Mutating a nanobody against a polysaccharide lyase 14 domain-containing protein

The target was a polysaccharide lyase 14 domain-containing protein from Bdelloidea.

Target sequence: MTSSGTLRITLQKNALSGAGGLISNTKLTDGSAYELDFDVKFHSQFDWSRGGKVGFGFGLGNGNTGCNVATDGNGGTLRLMWYNNPSTKRVYFHPYLYHKDMPGPCGDNFGKSYPSGGSIEKGKWYKVHMYVKSNTGSNKNGRVQVKINGVTLIDQDIRWTTNDSKRLINNLSFHSFRGGKGDEWKSNTDGYIYYDNLMVRQIS

Starting nanobody, numbered sequentially along the chain: QVQLVESGGGLVQPGRSLRLSCAASGYTSIIIFMAWYRQAPGKQRELVASILGNGNEGYADSVKGRFTISRDNGKNTVYLQMNSLKPEDTAVYYCNVLSSNYWGQGTQVTVSS

All structures and outcomes here were computed, and none was checked by experiment.

The first candidate, I32N+L98N, was computed to be strongly negative for binding relative to the starting design. Binder I32 in CDR1 had rested against target L172 and L198, and binder L98 in CDR3 against target T6, L7 and D196. The variant could not be placed reliably, perhaps because polar amides suited these largely hydrophobic surroundings poorly.

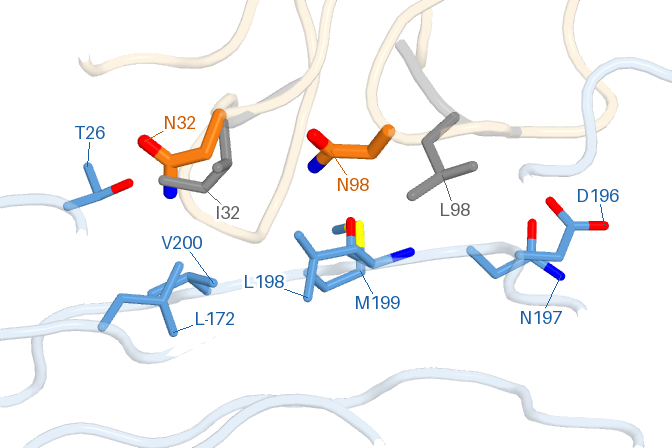
I32N+L98N overlaid on the earlier pose near target L172, D196 and L198, with old side chains gray, new ones orange and target residues blue. The close-ups each come from a single predicted structure, whose polar contacts are dashed; some don't hold up in repeat predictions, and the text doesn't count them.

Grafting I32T onto the starting design greatly loosened its predicted grip. Again, no dependable binding mode emerged. Threonine retains isoleucine's beta branch but is smaller and polar, suggesting that target L172 and L198 needed a more hydrophobic partner.

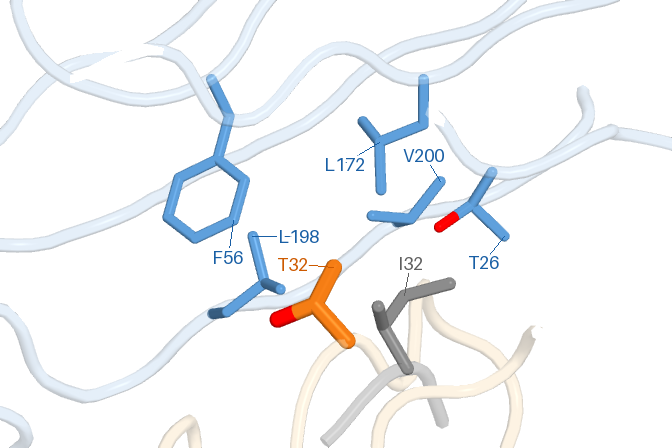
I32T overlaid on the earlier pose among target F56, L172 and L198.

The N54D variant was predicted to bind far more strongly than the starting design and became the running best. In CDR2, aspartate preserved asparagine's hydrogen bond to target S24 and also packed against that residue. Binder L52 gained contact with target F174, and binder L98 with target L198. A carboxylate of nearly the same shape as the amide may have seated the loop better, helping hydrophobic contacts form elsewhere.

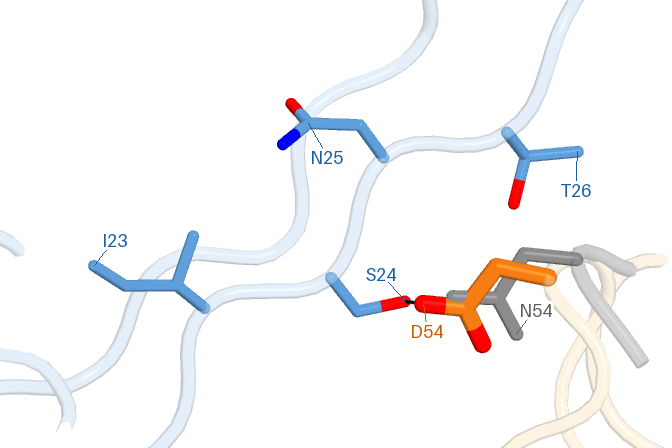
N54D beside target S24, N25 and T26.

I32L+S99G made predicted binding much weaker, leaving no reliable pose. Binder S99 had only grazed target G5, D196 and N197, whereas binder I32 had lain against target L172 and L198. Leucine may have fitted badly, or glycine may have made CDR3 too flexible.

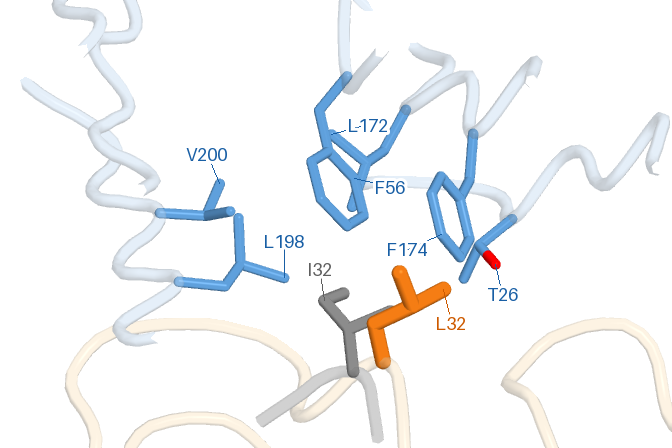
I32L among target F56, L172, F174 and L198.

Computed against the running best, G53N was strongly negative for binding. Glycine had scarcely reached target T26, while asparagine packed against it and formed a hydrogen bond. However, CDR1 rearranged its contacts: binder S29 moved from target M199 to V200, and binder I30 met target L28 but lost its packing and backbone hydrogen bond with V200. The local gain apparently came at the expense of backbone pairing.

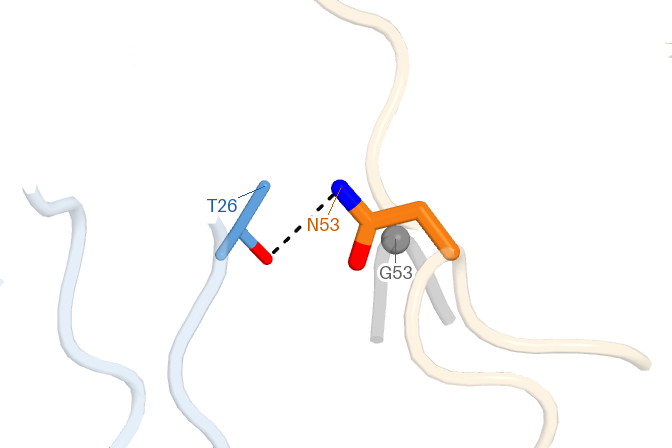
G53N beside target T26.

Adding G53A+S100T to the running best greatly loosened its modelled grip. Alanine pressed against target T26, and binder W103 gained contact with target S4. Threonine kept serine's side-chain hydrogen bond to target D196, but the backbone bond switched from D196 to N197. These modest changes did not readily explain so large a loss.

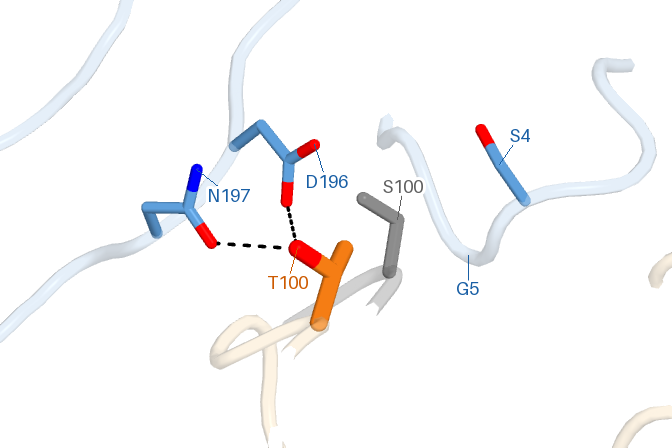
S100T near target S4, G5, D196 and N197.

The I32L variant was expected to bind far less strongly than the running best. Leucine retained the contacts with target L172 and L198 and added T26 and F56. Since the two isomers differ chiefly in where they branch, shape probably mattered here as well as hydrophobicity. Touching more residues need not mean fitting better.

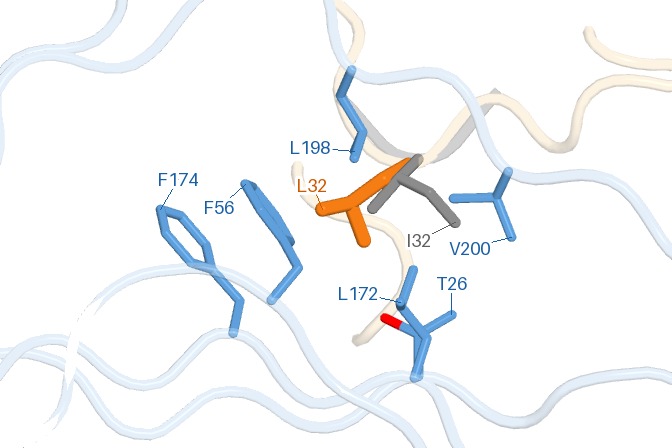
I32L surrounded by target T26, F56, L172 and L198.

I30A made computed binding weaker. Isoleucine had supplied packing and a backbone hydrogen bond to target V200, but alanine merely brushed target L28 and V200. Although binder I32 gained contact with target T26, the larger side chain at position 30 seemed necessary to hold the backbones together.

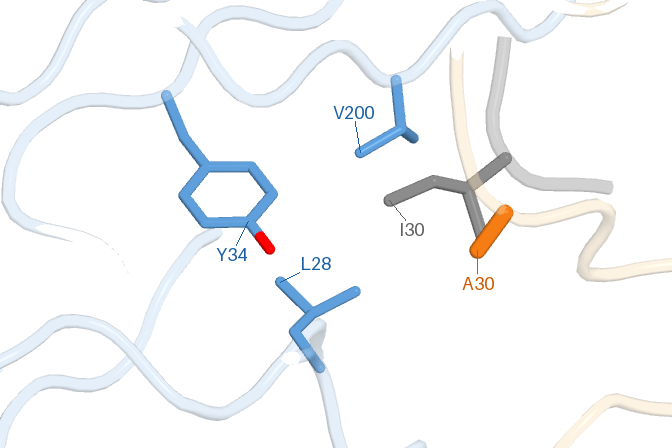
I30A near target L28, Y34 and V200.

Compared with the running best, T28W+L98W was negative for predicted binding. Binder W28 turned glancing contacts with target M199 and R201 into packing. Binder W98 kept target L7 and the backbone bond to N197 but gave up T6, D196 and L198. Binder F33 and L52 also lost their respective contacts with target L7 and F174. An oversized ring at position 98 may have propped the surfaces apart, though neither mutation was tested alone.

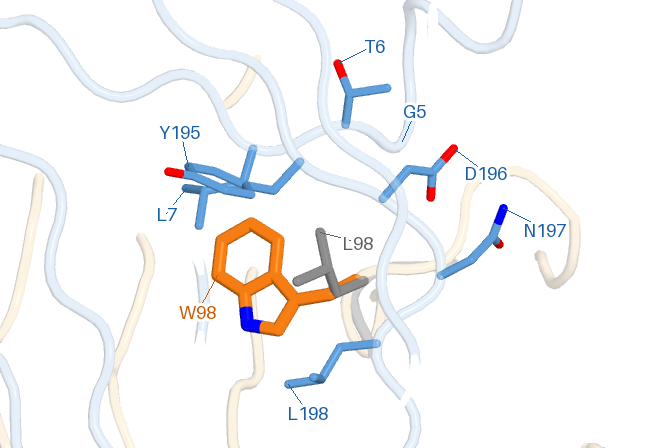
L98W near target T6, L7, D196, N197 and L198.

Grafting S29Y+G53A onto the running best sharply loosened its predicted grip. Tyrosine stayed against target M199 and reached R201, but lost serine's hydrogen bond to the target V200 backbone. Alanine hardly touched target T26. The packing gained with N54D, at target S24, F174 and L198, disappeared, suggesting that added bulk at one or both sites disturbed the fit.

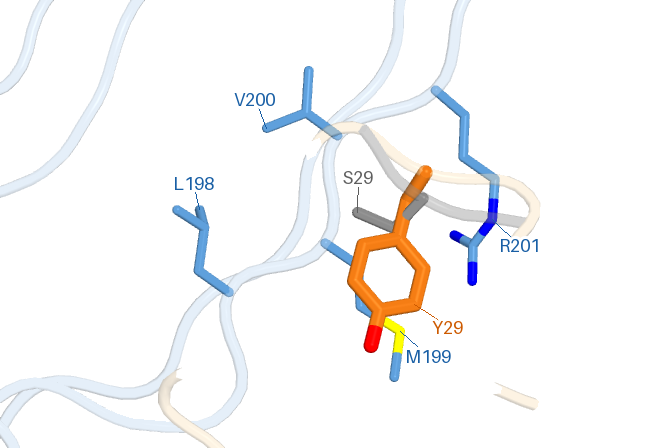
S29Y alongside target M199, V200 and R201.

The Y27F+N101S variant was modelled as binding more strongly than the running best, and both mutations were carried forward. Neither aromatic residue at binder position 27 made lasting contact with the target, and both residues at position 101 only skimmed target N197. The contacts left the gain unexplained.

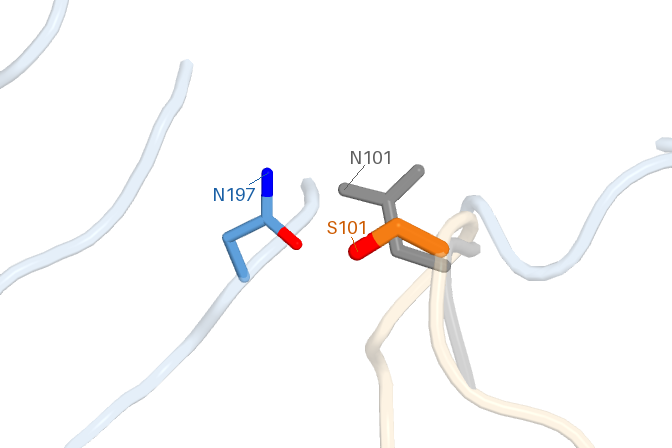
N101S beside target N197.

S99T+S100Y made predicted binding weaker. Binder position 99 remained peripheral. Tyrosine lost serine's packing against target G5 and its hydrogen bonds to D196, forming a backbone bond to target N197 instead. Binder Y37 gained a hydrogen bond to the target G5 backbone, while binder L98 lost target T6. A small hydroxyl side chain probably suited the D196 carboxylate better than a long aromatic one.

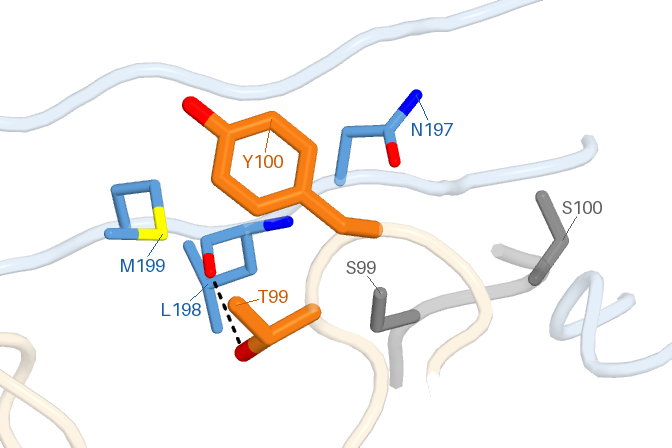
S99T+S100Y near target N197, L198 and M199, with the earlier binder overlaid on the new pose.

Computed against the running best, L52M+N56K was positive for binding, and the pair was kept. Methionine maintained leucine's contact with target F174. Where asparagine had only grazed target L22, lysine lay against L22 and S24, plausibly using its long hydrocarbon stem. Binder S100 also gained a backbone hydrogen bond to target N197. Either mutation, or both, could have supplied the benefit.

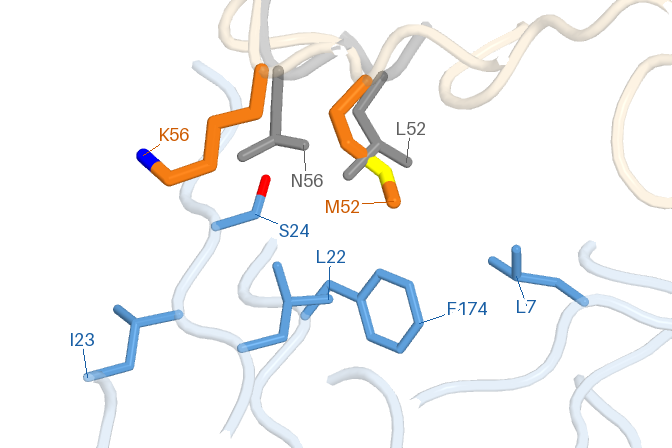
L52M+N56K beside target L22, S24 and F174.

Introducing F33Y+M52F into the running best loosened its expected grip. Binder position 33 still rested on target L7, and binder F52 added target L7 and L22 to the existing F174 contact. However, binder S100 lost its backbone bond to target N197. A rigid ring at 52, or a new hydroxyl at 33 beside a hydrophobic patch, may have been hard to accommodate.

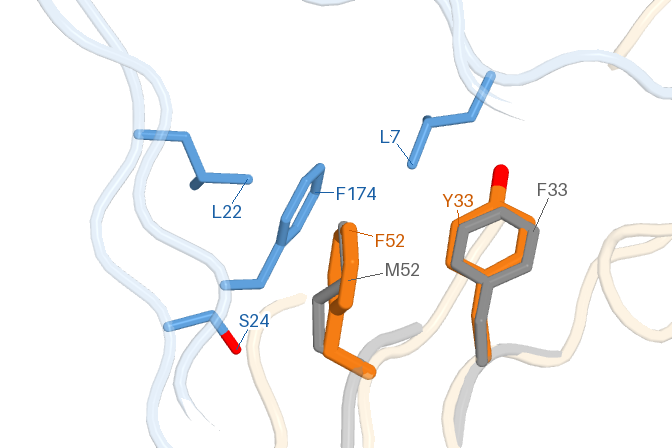
F33Y+M52F near target L7, L22 and F174.

I32L+S100K made modelled binding much weaker. Leucine added target F56 to isoleucine's contacts, while lysine touched target D196 but lost serine's hydrogen bonds to D196 and N197. Binder S29 and D54 lost their bonds to the target backbone, although binder F33 and L47 gained contact with target M1. I32L had already been damaging alone, so lysine's share was uncertain, but placing a positive charge beside D196 did not rescue the candidate.

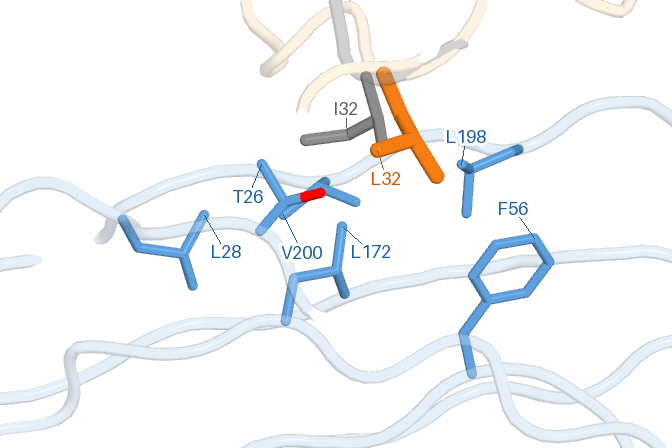
I32L among target T26, F56, L172 and L198.

The best design overall carried Y27F+L52M+N54D+N56K+N101S. It was predicted to bind far more strongly than the starting nanobody, with a confidently modelled interface.

Final sequence: QVQLVESGGGLVQPGRSLRLSCAASGFTSIIIFMAWYRQAPGKQRELVASIMGDGKEGYADSVKGRFTISRDNGKNTVYLQMNSLKPEDTAVYYCNVLSSSYWGQGTQVTVSS

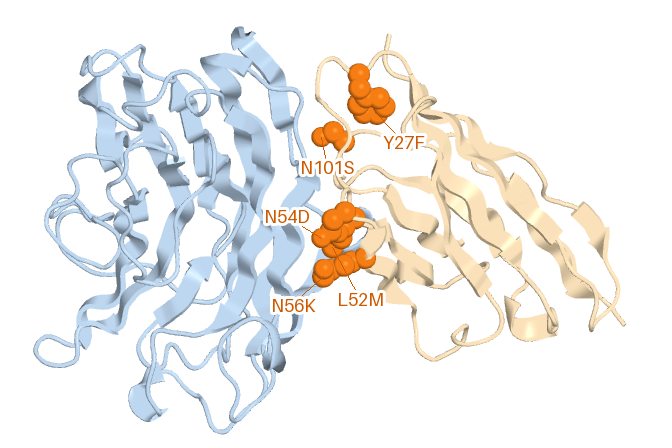
The whole final complex, with the target pale blue, the binder pale orange and the mutated side chains as orange spheres.

The predictions favored hydrophobic packing bordered by hydrogen bonds. In CDR1, this meant a small S29 bonded to the target V200 backbone, I30 against target Y34 and V200, beta-branched I32 against target T26, L172 and L198, and F33 on target L7. In CDR2, D54 at target S24 and N25 was the clearest single gain, with flexible M52 and K56 jointly favored near target F174 and L22. In CDR3, aliphatic L98 packed against target L7, F56 and L198 while pairing with the target backbone, and small, polar S100 bonded to target D196 and N197. Framework W103 covered target S4 and G5.

The predictions argued against polar residues or leucine at binder position 32, shortening I30, and replacing G53. Less certainly, because the mutations came in pairs, they disfavored large rings at positions 29, 52, 98 and 100. Extra contacts generally did not compensate for disturbing the hydrogen bonds along the target's backbone.